Target, a Prevent-host-death protein from Cetobacterium (possibly a single domain of it): MAINKISMKDYNRFIENILNELEIGKRVNLLTFKRDRKVSIIKISNEKFAVEEDGFKQKKFDDLNRHQVVKLMDKLRDIEFPRSNMLHINRK

Starting design, an 86-residue minibinder: SVREALFQLHKDIYEVLLKEFGSEEVEKILEEGKRALEAGEDPIEVNKRVQSKLFEVLIKKYPGSPRLYDIFKAWHSRLHDLKELQ

Structure prediction before any mutation:
């Protein structure tokens, strides 16, 4: 069964897992409880990802390797989800 | 109307941020948003653009400010609600 919600205690573990599991051409969306802010990871190729920030800021990050995604998602956690206890997970 | 609510949202935020976090840079960004609304730009897009610009400026200057986060959270939440009504 696909996880559709995570505790913020599991955030880093979830990011690592999704980077292993995400298929080329697919995306995962992380949304706040109200669903008013979103950060997305898109797998472009075996070694390249994109990230989309759509919350307090609107920004797109292209041509990222796995390590860059992990670092960026940690930074975006503090920026877009500073008071979140959980996130909704949506896969497309 | 949703349009009137979006104009009022920008106005309310303009007044709060200028009073509490005002600077020449903040004022210029807020005035750009006001002029864009007066010029007929999409009020959802104007609010999003102004919010993003101000967040970039203010979060660097006041990292970890609870008041700043409260204002931006309320602004973004309200903007989202109004967008969903359209």
């Amino acid at each position: 069964m696909a996880i559709n919600k995570i505790s913020m205690k599991d955030y880093n573990r979830f990011i690592e897992n999704i980077l292993n599991e995400l298929e080329i051409g697919k995306r995962v969306n992380l949304l706040t409880f109200k669903r008013d802010r979103k950060v997305s990871i898109i797998k472009i190729s075996n070694e390249k990802f994109a990230v989309e920030e759509d919350g307090f800021k609107q920004k797109k990050f292209d041509d990222l390797n796995r390590h860059q995604v992990v670092k960026l998602m940690d930074k975006l956690r503090d920026i877009e989800f500073p008071r979140s206890n959980m996130l909704h997970i949506n896969r497309k | 109307s949703v349009r009137e609510a979006l104009f009022q949202l920008h106005k309310d935020i303009y007044e709060v941020l200028l009073k509490e976090f005002g600077s020449e840079e903040v004022e210029k960004i807020l005035e750009e948003g006001k002029r864009a609304l007066e010029a007929g730009e999409d009020p959802i897009e104007v609010n999003k653009r102004v919010q993003s610009k101000l967040f970039e400026v203010l979060i660097k200057k006041y990292p970890g400010s609870p008041r700043l986060y409260d204002i931006f959270k309320a602004w973004h939440s309200r903007l989202h609600d109004l967008k969903e009504l359209q």

The site comprises the target's Lys34–Arg37 loop, the strand and loop residues from Asp54 to Gln58, and Ile79, Pro82 and Arg83. The binder meets it with helix 3, which carries Lys48, Phe55 and Glu56, and helix 4, from Pro66 to Asp81. All structures and binding effects here are computed, not observed. Each design is compared with the baseline, the best sequence so far, which is initially the starting one.

With Q51W+D81W, predicted affinity falls sharply. In the baseline, binder Gln51 grazes target Gly55, Phe56 and Gln58, while Asp81 forms a salt bridge with target Lys34. Tryptophan adds bulk at both positions and cancels that charge pair. No reliable complex emerges, so either replacement could be responsible.

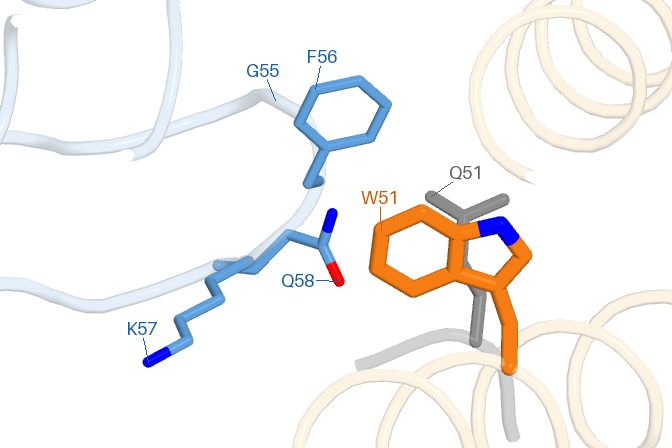
Q51W beside target Gly55, Phe56, Lys57 and Gln58, with the old side chain gray, the new one orange and target residues blue. In every panel, a dashed line is a polar contact in that particular model; the text follows the consensus of the predictions, so the two can differ.

The sequence containing H76Y+S77Q is predicted to bind much more loosely. Binder His76 lies against target Arg37 and Phe56 and hydrogen-bonds to the backbone of Asp36 and Gly55; its neighbor Ser77 bonds to target Lys34. Both new side chains are larger and may crowd these loops, though the model cannot place the binder dependably.

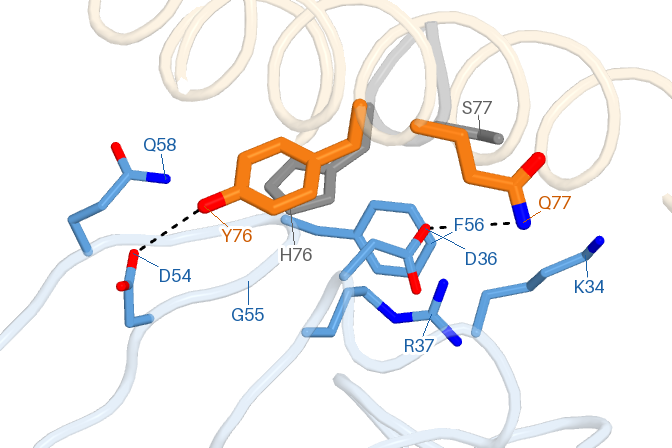
H76Y+S77Q with target Lys34, Asp36, Arg37 and nearby Phe56.

The binder is changed by F55L+F72S, and severe impairment of binding is predicted. Both binder phenylalanines rest against target Phe56, and Phe55 also reaches Lys57 and Ile79. The binding arrangement becomes uncertain, plausibly because leucine and serine supply too little nonpolar surface around the target's ring.

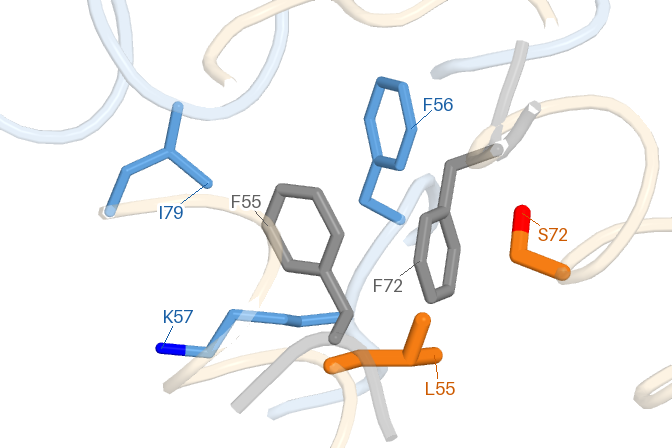
F55L+F72S near target Phe56, Lys57 and Ile79.

H80N is likely a setback for modelled binding. Binder His80, on helix 4, leans against target Asp36. Asparagine remains polar but is shorter and may cover that loop less well; there is no trustworthy structure to confirm this.

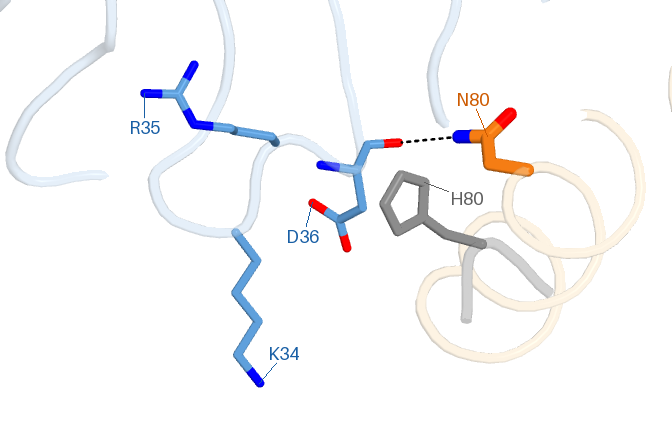
H80N next to target Lys34, Arg35 and Asp36.

Should the binder carry K48R+E56L, its affinity is expected to fall. Binder Lys48 lies along target Gln58, and Glu56 forms a salt bridge with target Lys57. Arginine preserves the positive charge, whereas leucine cannot pair with a lysine. The lost bridge is a reasonable suspect, but the replacements come together and the new contacts are unresolved.

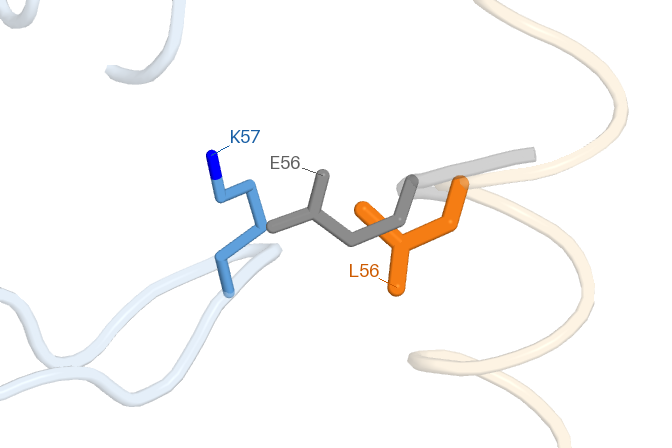
E56L opposite target Lys57.

With S52N, computed affinity drops steeply. Binder Ser52, on helix 3, only brushes target Phe56, Lys57 and Gln58. No dependable complex is found with asparagine, perhaps because the helix passes too close to this strand to accommodate a larger residue.

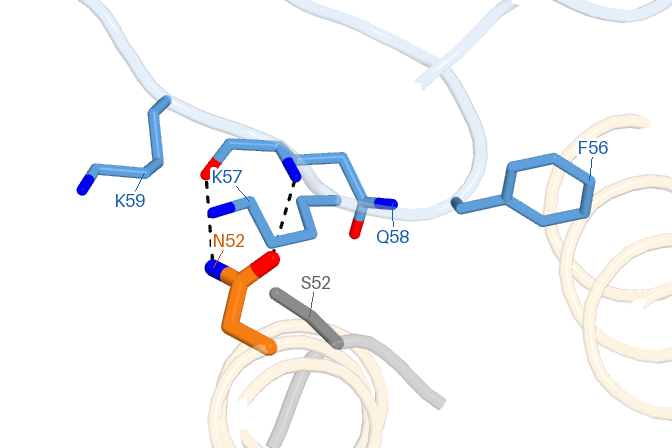
S52N alongside target Phe56 through Lys59.

The sequence containing E24P+H76S is predicted to bind much more tightly and becomes the baseline. Binder position 24, on helix 2, makes no sustained target contact with either residue. Ser76 gives up the histidine's hydrogen bonds and close fit, yet other contacts appear: binder Lys48 forms a salt bridge with target Asp54, and binder Ser52 and Ser77 make backbone-involving hydrogen bonds with target Gln58 and Asp36, respectively. A smaller residue at 76 may let both helices settle better, although a contribution from proline cannot be excluded.

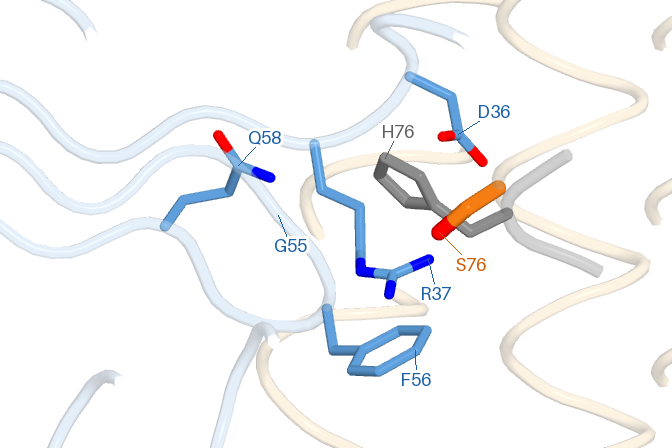
H76S among target Asp36, Arg37, Gly55, Phe56 and Gln58.

The binder is changed by D70R, and the prediction is impaired binding. Asp70, on helix 4, forms a salt bridge with target Arg83, while Arg70 keeps no lasting target contact. The reversal probably trades attraction for repulsion.

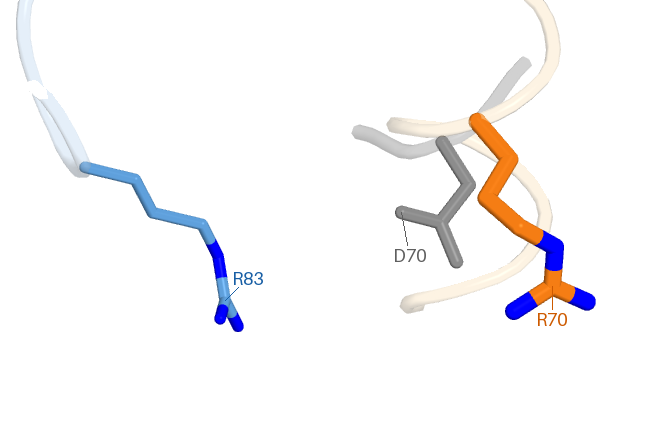
D70R facing target Arg83.

K48A is likely a major setback for computed affinity. Binder Lys48 pairs with target Asp54 and runs along Gln58, whereas alanine loses the salt bridge and scarcely reaches the glutamine. This single replacement suggests that the long, positively charged side chain anchors helix 3.

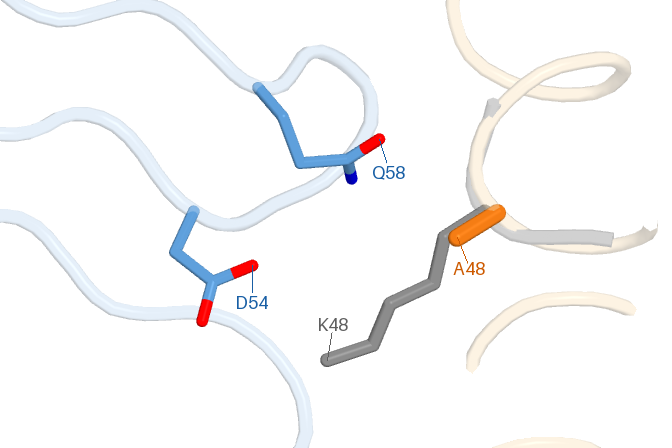
K48A near target Asp54 and Gln58.

Should the binder carry P66E, its predicted affinity holds about steady, and the baseline stays. In the baseline, Pro66 only skims target Arg83 from the start of helix 4, and glutamate does likewise. An opposite charge nearby seems to offer little unless it is positioned to form a bridge.

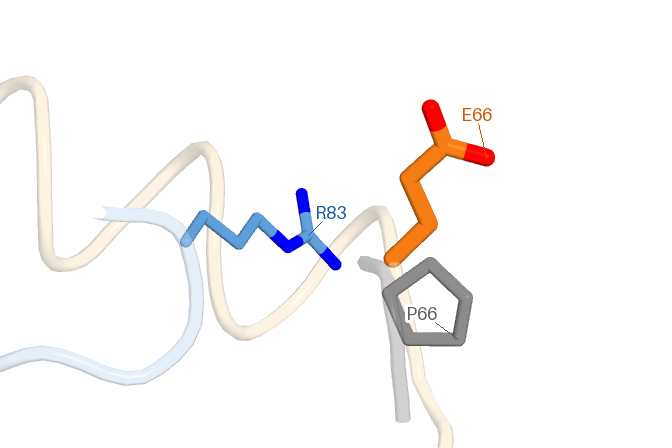
P66E near target Arg83.

With H80R, modelled affinity falls a long way. Binder His80 now lies across target Lys34, Arg35 and Asp36. Arginine retains contact with Asp36 and hydrogen-bonds to the Arg35 backbone, but binder Ser77 loses its hold on target Lys34, and Ser52 parts from target Lys57. The longer, charged side chain may disturb how the binder sits on this mostly basic loop.

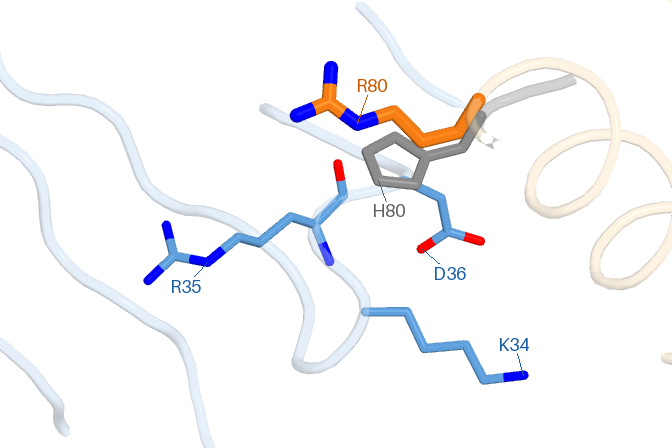
H80R beside target Lys34, Arg35 and Asp36.

The sequence containing S52N+E56N is expected to bind far more loosely. Binder Ser52 loses its hydrogen bond to the target Gln58 backbone, Glu56 loses its bridge to target Lys57, and both asparagines make only glancing contact. The Lys48 bridge to target Asp54 also disappears, suggesting that helix 3 shifts. A new bond from binder Ser76 to target Asp36 apparently cannot compensate.

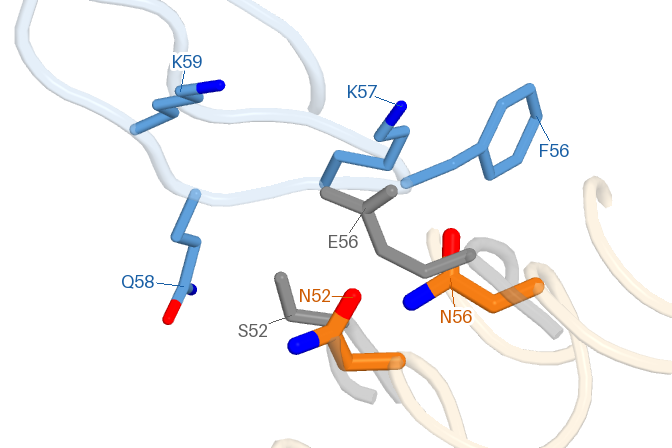
S52N+E56N along target Phe56 through Lys59.

The binder is changed by Q51M; predicted binding is enhanced, and this design becomes the baseline. Methionine actually touches target Phe56 more lightly than glutamine does, so its own contacts do not explain the gain. Elsewhere, binder Ser76 meets target Phe56 and hydrogen-bonds to Asp36, while Ser77 releases target Lys34. A flexible nonpolar side chain may suit the surroundings of the target's ring and allow this adjustment.

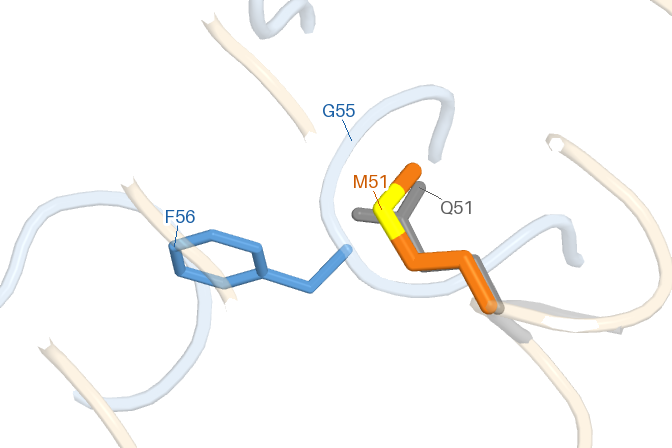
Q51M next to target Gly55 and Phe56.

F55L+E56Q is likely a serious setback for predicted binding. Binder Phe55 covers target Phe56 and Lys57, and Glu56 pairs with that same lysine. These seemingly conservative replacements remove an aromatic ring and a charge together. No credible complex results, and their separate costs remain unknown.

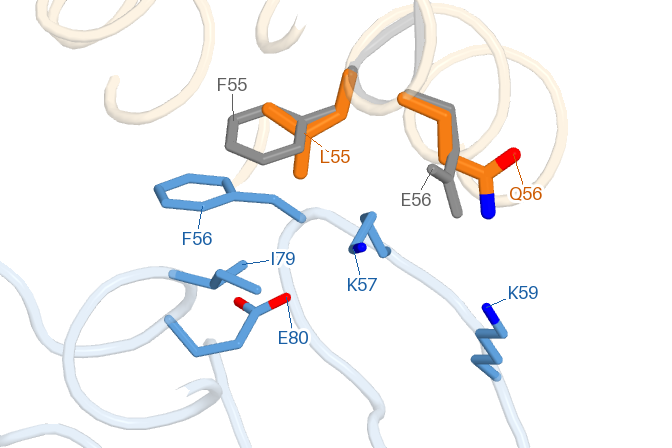
F55L+E56Q, laid onto the baseline's pose, near target Phe56, Lys57, Lys59, Ile79 and Glu80.

Should the binder carry G22P+K73E, its affinity is expected to rise, and this design takes over as the baseline. Binder position 22 lies in a loop without steady target contact. Lys73, on helix 4, grazes target Asp36, Arg37 and Phe56, whereas Glu73 rests against Phe56 and forms a salt bridge with Arg83. Binder Met51 also closes onto target Phe56 as Tyr69 leaves it. An acid near the target's arginines is the clearest explanation, though proline may help by stiffening the loop.

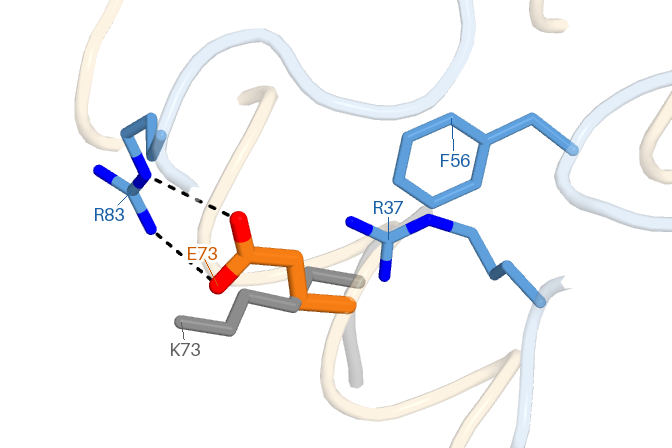
K73E among target Arg37, Phe56 and Arg83.

With F72V+E73D, computed affinity declines. Binder Val72 still touches target Phe56 but has less surface to offer. Asp73 bridges to both target Arg37 and Arg83 while losing the glutamate's contact with Phe56, and binder Tyr69 gains a backbone hydrogen bond with target Arg83. The added polar contacts may not repay thinner coverage of the target's ring.

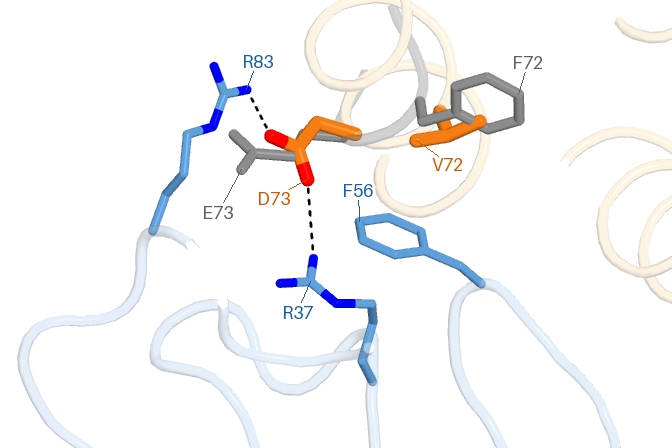
F72V+E73D with target Arg37, Phe56 and Arg83.

The sequence containing I44V+R67K is predicted to bind about as tightly, leaving the baseline in place. Neither binder position, on helices 3 and 4 respectively, engages the target steadily before or after. Both replacements preserve the side chain's character, consistent with the neutral result.

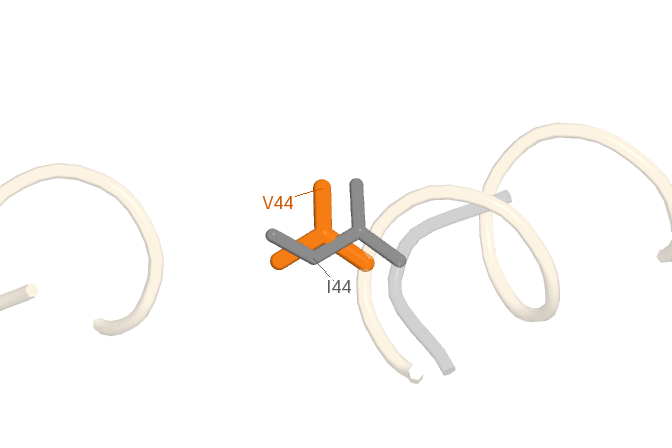
I44V, with no target residue close enough to be drawn.

The binder is changed by D70Y+H80M, and modelled binding suffers. Tyr70 merely brushes target Arg83, where aspartate forms a salt bridge. Met80 keeps the histidine's contact with target Asp36, while binder Met51 slips off target Phe56. The missing bridge fits the earlier D70R result, but the methionine at 80 may share the cost.

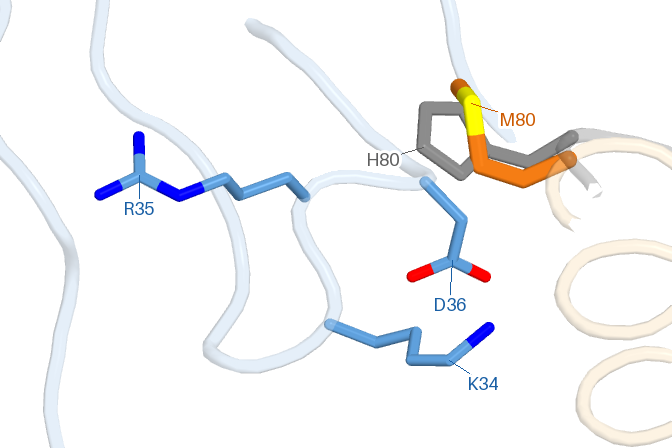
H80M beside target Lys34, Arg35 and Asp36.

The best design overall carries G22P+E24P+Q51M+K73E+H76S. Its interface is modelled with confidence, and it is predicted to bind far better than the starting design.

Final sequence: SVREALFQLHKDIYEVLLKEFPSPEVEKILEEGKRALEAGEDPIEVNKRVMSKLFEVLIKKYPGSPRLYDIFEAWSSRLHDLKELQ

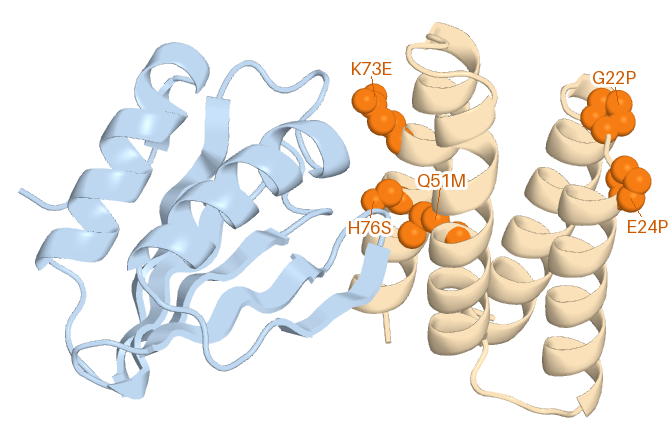
The final complex, with the target pale blue, the binder pale orange and side chains that differ from the start as orange spheres.

The predictions favor a binder that surrounds target Phe56, using aromatic Phe55 and Phe72, flexible Met51 and the stem of Glu73. Around this center they favor matched charges: binder Lys48 for target Asp54, Glu56 for target Lys57, and Asp70 and Glu73 for target Arg83, beside which binder Tyr69 also covers Pro82. Small serines appear to suit binder positions 52 and 76, close to the target's strand and loops, while Ser77 and His80 help hold target Asp36. Evidence for positions 55, 56, 72, 73, 76 and 77 comes only from paired replacements, so their individual roles are less certain, as is the value of the added prolines.

The predictions disfavor enlarging the serines, shrinking the phenylalanines, removing the paired charges, and exchanging His80 for asparagine or arginine. An added hydrogen bond or salt bridge does not ensure a computed gain when contacts elsewhere are lost.